Student: The target is the manganese transport regulator from Peptoniphilus. The site spans helices and loops, mixing acidic, basic and aromatic side chains.

The target sequence: MSPSKEDYIKNIFKDIEERGYSLNKDLSFYLKVSKPSVTEMIKKLSEEGLVYVENQKIYLTRDGEKIAKKLISIHRLWEQFLEKVLDFDEDEIHDQADLLEHATGDKLMESLNKHLDYPKICPHGQKVYINLED

The starting minibinder, 87 residues long: SRLERFARQYVAEFRRMNGRRIARILRSGRNVDEQLRELFESYVDSHAQDLVRAWVRFMGIEDDDVDYDELNRAIEIALEIVIREPQ

A model of the two together, with the target as the first chain:
């Protein structure tokens, strides 16, 4: 997927954590696509019940938030595994986790999570959302 | 210029975060410019939100006021510094 629905949802979530909303022009910058392309994808995501727009600010629905938290959690689990188990160089871990997150199905995610003993916080102090309570 | 000052600040952070990879590229002596470009572009892409926050702080602007043409020019300057001044 390129730039996928998942890429959009993940970046929207990061903006929401920082300031409470996302913007078309910021997503255009992050994803290296035109503003019209962002508008088109946001319409598709809205039709699927994953995002909504109010006053030109972009938000996630509950379903969209669940997808974002899952993707980010998979990414952070892979970062911990690559660092702690495979002793990857610090400056390579993020790029490798990016590749792996898109290829990780539920069974692999659950096995990885179990192997790492269900971490709530990664070694860099960031949340592993799938292991946190509401 | 202000763009160049930001660019140099950003390059310094890039070098701190990627020191081992940069050192390896420089020691290889092969396709150094292209490897540095690929590393820098990958780093920018992977840390886009952090870049924007650093820009907002540096410029003293509101989060909604980012001029991405100006930021992209600063990034282009930063890449030129990375390649021209390898360390």
């Amino acid at each position: 997927m390129s730039p996928s629905k998942e890429d959009y949802i993940k970046n929207i979530f990061k903006d929401i954590e920082e300031r409470g909303y996302s913007l078309n022009k910021d997503l255009s910058f992050y994803l290296k696509v035109s503003k019209p392309s962002v508008t088109e994808m946001i319409k598709k995501l809205s039709e699927e019940g994953l995002v909504y727009v109010e006053n030109q600010k972009i938000y996630l629905t509950r379903d969209g938030e669940k997808i974002a938290k899952k993707l980010i959690s998979i990414h952070r689990l892979w970062e911990q595994f690559l660092e702690k188990v495979l002793d990857f160089d610090e400056d390579e871990i993020h790029d490798q986790a990016d590749l792996l997150e898109h290829a990780t199905g539920d069974k692999l995610m659950e096995s990885l999570n179990k192997h790492l003993d269900y971490p709530k916080i990664c070694p860099h102090g960031q949340k592993v959302y799938i292991n946190l309570e509401d | 210029s202000r763009l160049e000052r930001f660019a140099r600040q950003y390059v310094a952070e890039f070098r701190r975060m990627n020191g081992r990879r940069i050192a390896r590229i420089l020691r290889s002596g092969r396709n150094v410019d292209e490897q540095l470009r690929e590393l820098f572009e990958s780093y920018v892409d992977s840390h886009a939100q952090d870049l924007v926050r650093a820009w907002v702080r540096f410029m003293g602007i509101e989060d909604d006021d980012v001029d991405y043409d100006e930021l992209n020019r600063a990034i282009e300057i930063a890449l030129e510094i990375v390649i021209r001044e390898p360390q």

What evidence do we have?

Tutor: Every structure and outcome here is a prediction, with no binding measurement behind it. Each mutant carries mutations in the binder, made on the running best and judged against it.

Student: What happens with D63->E, V66->F and L71->F?

Tutor: In the binder's loop, D63 grazes target R19 and V66 makes a backbone hydrogen bond to target K25. L71, in helix 3, rests on target F29. The mutant comes out far behind in the prediction, with no reliable pose. The new rings may crowd the interface.

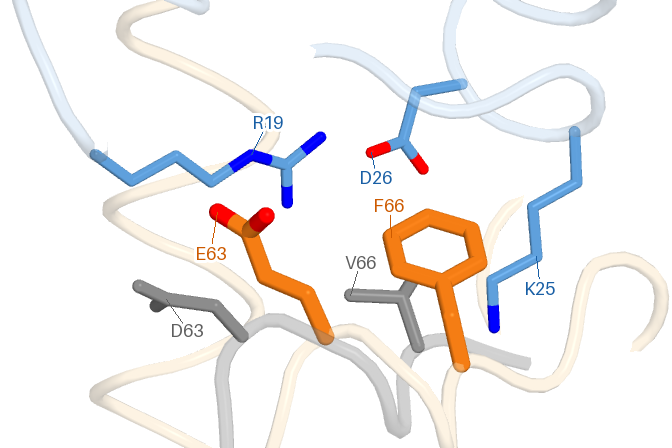
D63->E and V66->F overlaid on the earlier pose, with old side chains gray, new ones orange, and target R19, K25 and D26 blue. These views use one predicted model apiece and draw its polar contacts as dashes; the text goes by what most predictions agree on, which may be fewer bonds.

Student: And N18->G, V52->L and R53->N?

Tutor: N18, in helix 1, brushes target D91. In helix 2, V52 sits against target F29 and R53 forms a salt bridge with target E18. The predicted effect is strongly negative, leaving the placement uncertain. Losing the charge pair is plausibly costly, though no mutation is isolated.

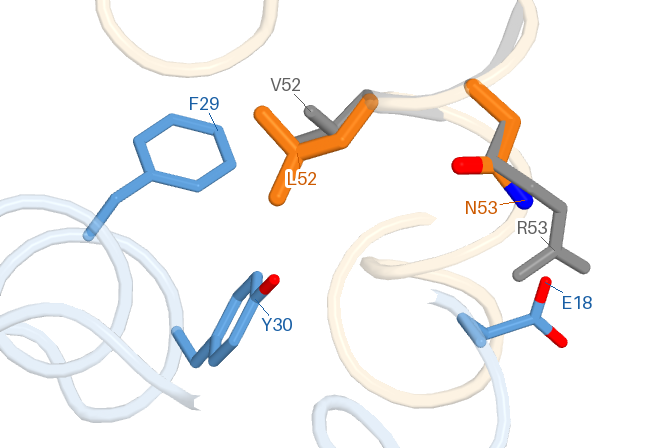
V52->L and R53->N on the earlier pose, with target E18, F29 and Y30.

Student: What about Y43->H with L51->G?

Tutor: Both lie in helix 2, where Y43 has no lasting target contact and L51 touches target F29. The mutant draws about level in silico. Neither new residue keeps a steady contact, so that leucine's packing seems dispensable.

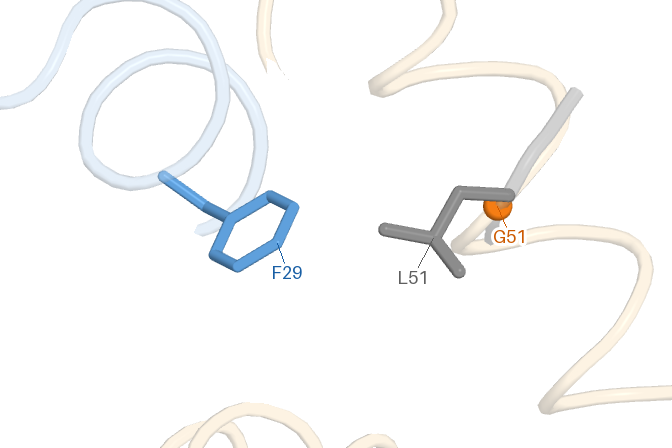
L51->G beside target F29.

Student: How do Q49->I and D65->W fare?

Tutor: Q49, in helix 2, hydrogen-bonds to target N11 and lies against K14 and Y30. The loop's D65 skims target K25. This pair badly underperforms in silico. No dependable complex emerges, and either the lost hydrogen bond or the bulky tryptophan could be responsible.

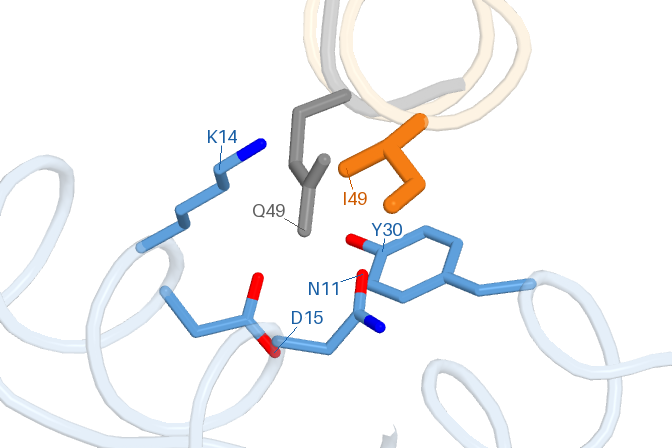
Q49->I among target N11, K14, D15 and Y30.

Student: What do N18->T and D63->L do?

Tutor: The old residues only just reach target D91 and R19, respectively. The mutant comes out far ahead in the prediction and becomes the running best. T18 stays marginal, but L63 packs against target R19, perhaps using the hydrocarbon stretch of the arginine. Binder Q49 adds a hydrogen bond to target N11's backbone, and binder V52 reaches target Y30. The contacts point toward the leucine, but the credit belongs to the pair.

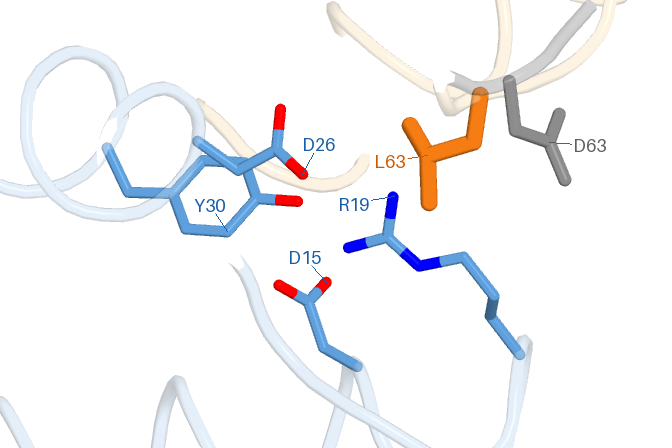
D63->L with target D15, R19, D26 and Y30.

Student: With those carried forward, what about M17->K and A48->Y?

Tutor: M17, in helix 1, grazes target D91, while A48, in helix 2, nestles against target Y30. The effect is sharply negative in the prediction, with no trustworthy pose. A rigid ring may not fit where alanine sits.

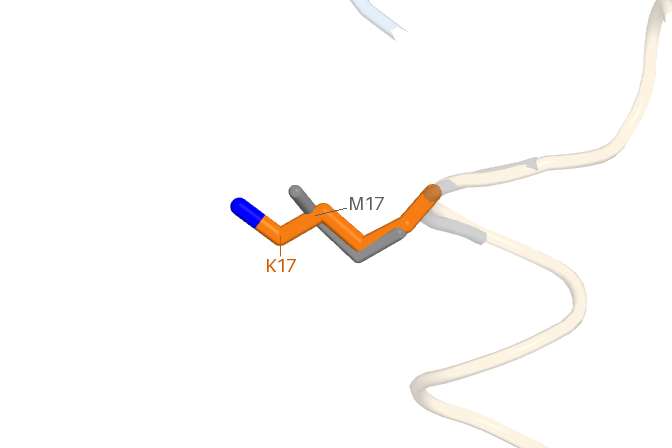
M17->K on the earlier pose, with no target residue near enough to draw.

Student: And S46->Q with A48->P?

Tutor: S46, in helix 2, hydrogen-bonds to target H94 and D95, and A48 touches target Y30. The prediction hardly moves, so neither mutation is kept. Q46 retains the bond to D95 and leans on H94, while the compact P48 still meets Y30. Small gains and losses elsewhere may cancel.

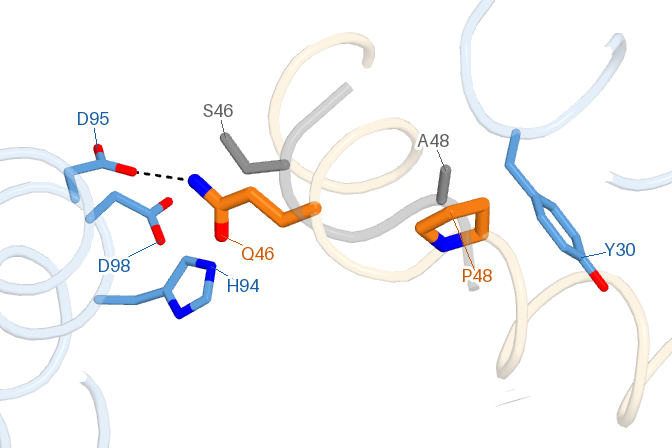
S46->Q and A48->P with target Y30, H94 and D95.

Student: What follows from R21->K and D64->K?

Tutor: R21, in helix 1, contacts target D91 and E92 and pairs with D95. The loop's D64 pairs with target R19, hydrogen-bonds to Y21 and makes a backbone bond to K25. The mutant falls far behind in the prediction and has no settled pose. Lysine at 64 probably repels R19, and at 21 it lacks arginine's broad hydrogen-bonding head.

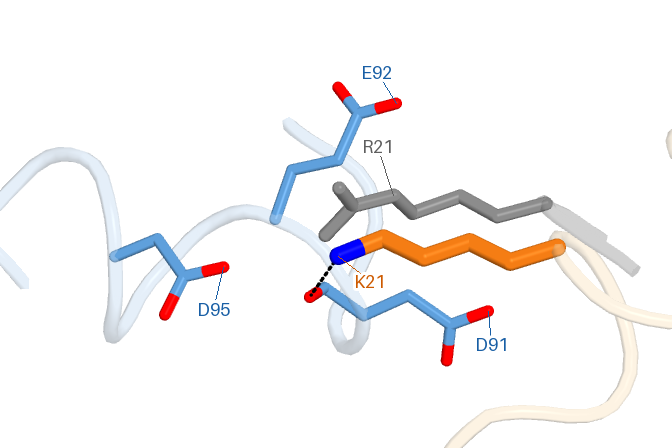
R21->K facing target D91, E92 and D95.

Student: How about H47->T, V52->F and Y68->G?

Tutor: H47, in helix 2, rests on target H94, and V52 on target F29 and Y30. Y68, in helix 3, covers target K25, D26 and F29, hydrogen-bonding to D26. The trio underperforms severely in silico, without a credible pose. Glycine likely leaves a hole, while phenylalanine may overfill valine's space.

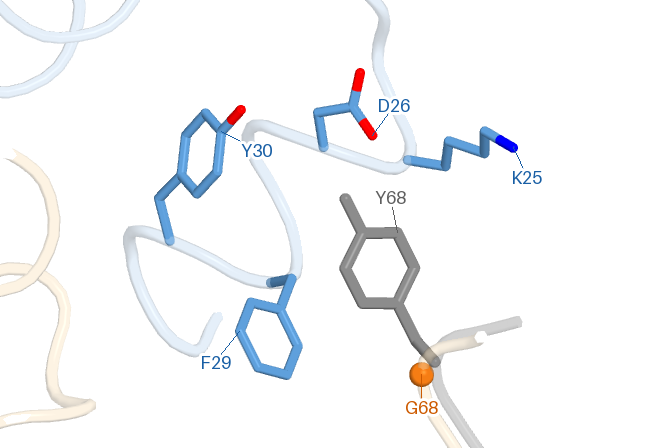
Y68->G on the earlier pose, near target K25, D26, F29 and Y30.

Student: What of L63->M and L71->Q?

Tutor: L63 lies against target R19, and L71 against target F29. The predicted effect is large and negative. M63 still packs against R19, but Q71 scarcely reaches F29, and binder L51 and V52 lose their packing on target F29 and Y30, respectively. The polar glutamine may loosen this hydrophobic cluster.

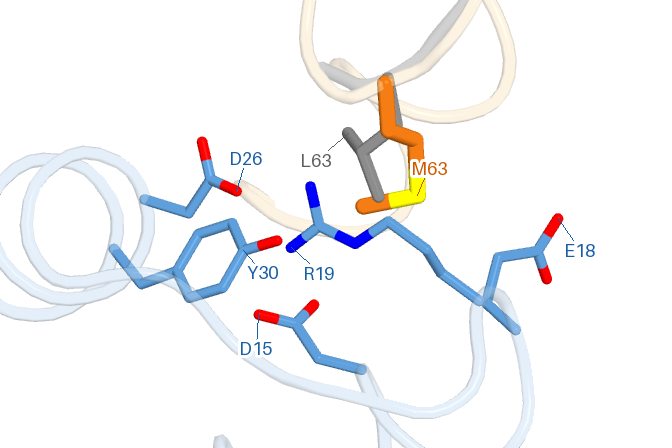
L63->M near target D15, E18 and R19.

Student: Suppose S46->Q is paired with Q49->I?

Tutor: S46 bonds to target H94 and D95, while Q49 bonds to target N11 and touches K14 and Y30. The result is roughly a tie in silico. Q46 holds on to D95, and I49 packs against N11, K14 and Y30. Since isoleucine is tolerated here, suspicion for the earlier loss shifts toward D65->W, although the background differs.

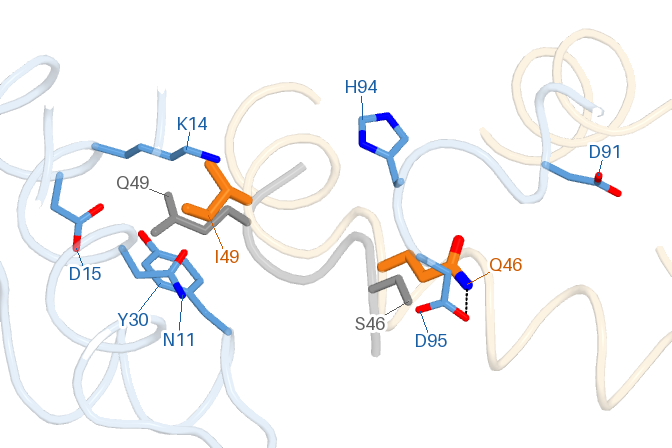
Q49->I and S46->Q with target N11, K14, Y30, H94 and D95.

Student: And S46->T, D64->T and Y68->F?

Tutor: All the old residues make hydrogen bonds: S46 to target H94 and D95, D64 to target Y21 and K25, and Y68 to target D26. D64 also pairs with target R19. The prediction puts this mutant far behind, with no clear docking. Losing the aspartate's charge or the tyrosine's hydroxyl could explain it.

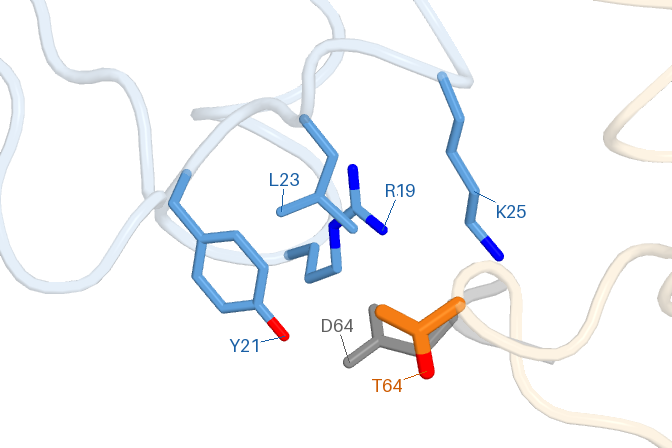
D64->T on the earlier pose, beside target R19, Y21, L23 and K25.

Student: What happens with Q49->M and D64->E?

Tutor: Q49 engages target N11, K14 and Y30, and D64 engages target R19, Y21 and K25. The mutant underperforms by a wide margin in silico and cannot be placed reliably. Position 49 has already accepted a hydrophobic residue, so glutamate is the likelier cause: it keeps the charge but may be too long.

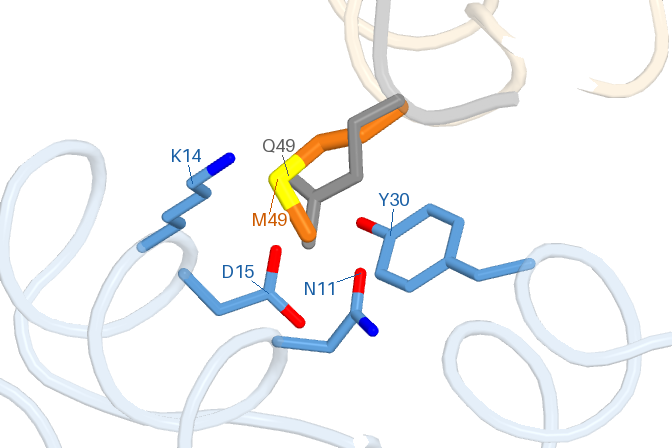
Q49->M amid target N11, K14, D15 and Y30.

Student: How do A48->W and D65->Y compare?

Tutor: A48 meets target Y30, and D65 now has no persistent target contact. Their predicted effect is heavily negative, with no convincing pose. Both positions have now appeared twice with aromatic rings in poor mutants. Crowding is plausible at 48, but the contacts offer no explanation at 65.

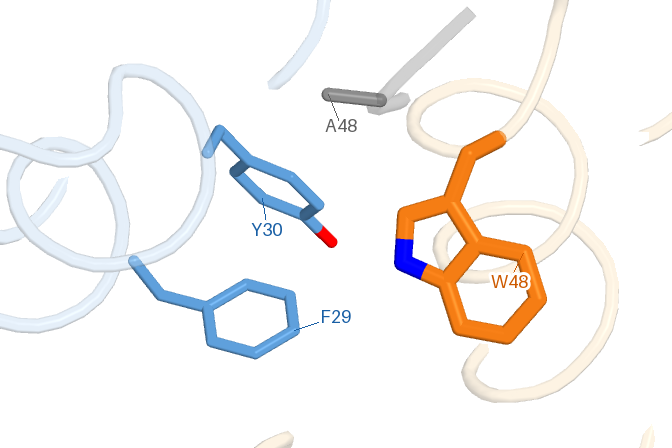
A48->W next to target F29 and Y30.

Student: What about A48->L, R53->V and D64->W?

Tutor: A48 touches target Y30, while R53 and D64 form salt bridges with target E18 and R19, respectively. The mutant lands far behind in the prediction, its placement unresolved. Removing those charges probably hurts, which leaves the leucine's role unclear.

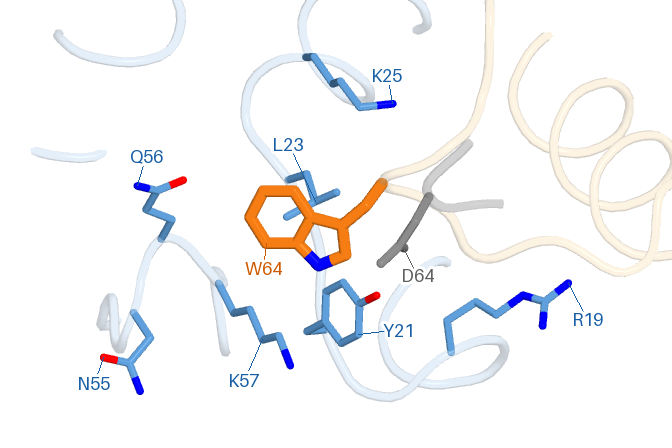
D64->W with target R19, Y21, L23 and K25.

Student: And G19->Q with D45->Y?

Tutor: G19, in helix 1, skims target D91, and D45, in helix 2, rests against target K32. This pair outperforms the running best in silico and replaces it. Q19 remains peripheral, Y45 packs against target L31 and K32, and binder D64 gains packing on target Y21. The ring's broader surface may help, as may replacing a flexible glycine in a helix.

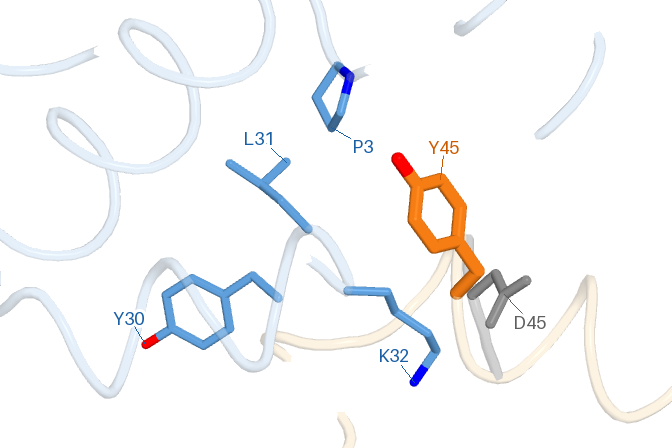
D45->Y near target Y30, L31 and K32.

Student: From there, what do Y45->D, A48->R and L71->I do?

Tutor: Y45 covers target L31 and K32, A48 touches target Y30, and L71 touches target F29. The predicted effect is positive, and all three are carried forward. The restored D45 forms a salt bridge with target K32. R48 hydrogen-bonds to target F29's backbone and lies along F29, Y30 and K32, while I71 only grazes F29. Binder Q49 also trades a hydrogen bond to target N11 for one to D15. Arginine's flexible stem and polar tip may fit where rings apparently do not, and D45 may offset its closeness to the positive K32. No mutation is tested alone, however.

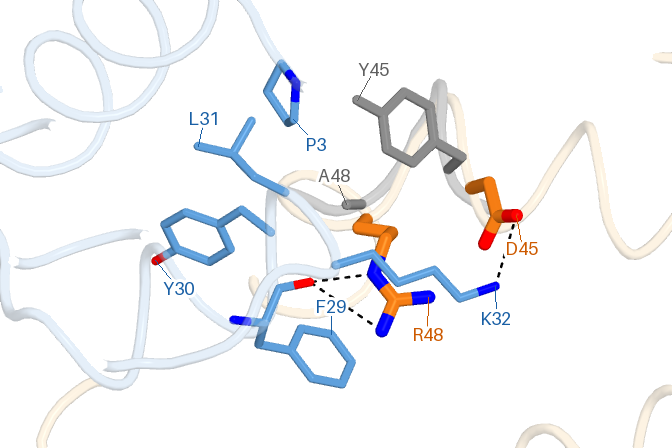
A48->R and Y45->D with target F29, Y30, L31 and K32.

Student: What comes of R20->K and Q49->Y?

Tutor: R20, in helix 1, pairs with target D89, and Q49 contacts target N11, K14, D15 and Y30. The predicted effect is about neutral, so the running best stands. K20 preserves the salt bridge and adds a backbone bond to target D91. Y49 packs against target K14 and Y30 and bonds to K14's backbone. Each seems an adequate substitute.

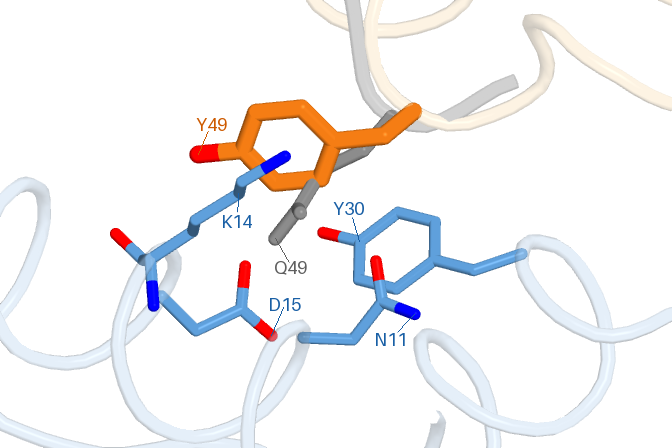
Q49->Y alongside target N11, K14, D15 and Y30.

Student: And R20->Y with I71->N?

Tutor: R20 has its salt bridge to target D89, and I71 lightly touches target F29. The mutant comes out behind in the prediction. Y20 gives up that bridge for packing and a backbone bond with target D91, N71 stays marginal, and binder R53 loses its bridges to target D15 and E18. Lost charge pairing, polarity at 71, or both may be responsible.

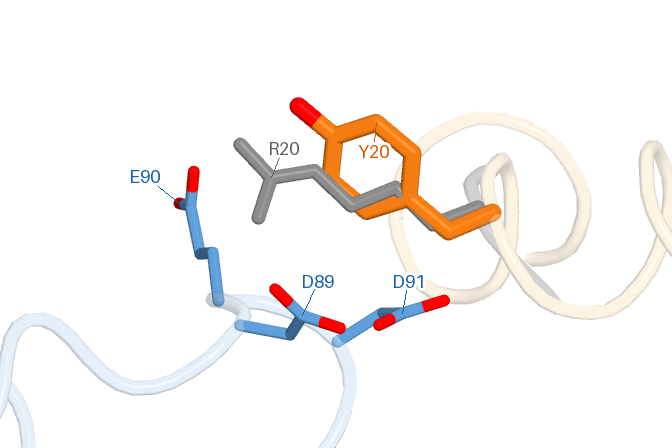
R20->Y beside target D89, E90 and D91.

Student: Which design ranks highest overall?

Tutor: The one carrying N18->T, G19->Q, A48->R, D63->L and L71->I. It comes out far ahead of the start in the prediction, with a confidently modelled interface.

Its sequence: SRLERFARQYVAEFRRMTQRRIARILRSGRNVDEQLRELFESYVDSHRQDLVRAWVRFMGIELDDVDYDEINRAIEIALEIVIREPQ

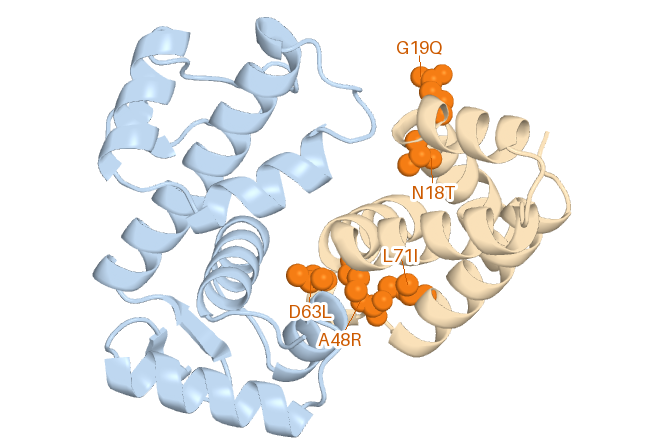
The whole final complex, with the target pale blue, the binder pale orange and side chains that differ from the start as orange spheres.

Student: So what does this target want from a binder?

Tutor: The predictions favor a packed center surrounded by matched charges, though combined mutations make each position's role an inference. Binder V52 and Y68 cover the target's F29 and Y30 patch, with the tyrosine also bonding to target D26. Position 71 does best as leucine or isoleucine, and arginine suits 48 when accompanied by D45, which pairs with target K32.

Around that center, binder R20, R21 and R24 meet the target's acidic D89, D91, E92 and D95, with lysine acceptable at 20. Binder R53 pairs with target D15 and E18. In the loop, the predictions favor leucine at 63 and aspartate at 64, both against target R19. Binder positions 46, 49 and 51 appear more forgiving.

They disfavor aromatic rings at 48 or 65, larger residues at 52, polar residues at 71, and replacing R53 or Y68. Every mutant that changes binder D64, even to glutamate, falls far behind in the prediction.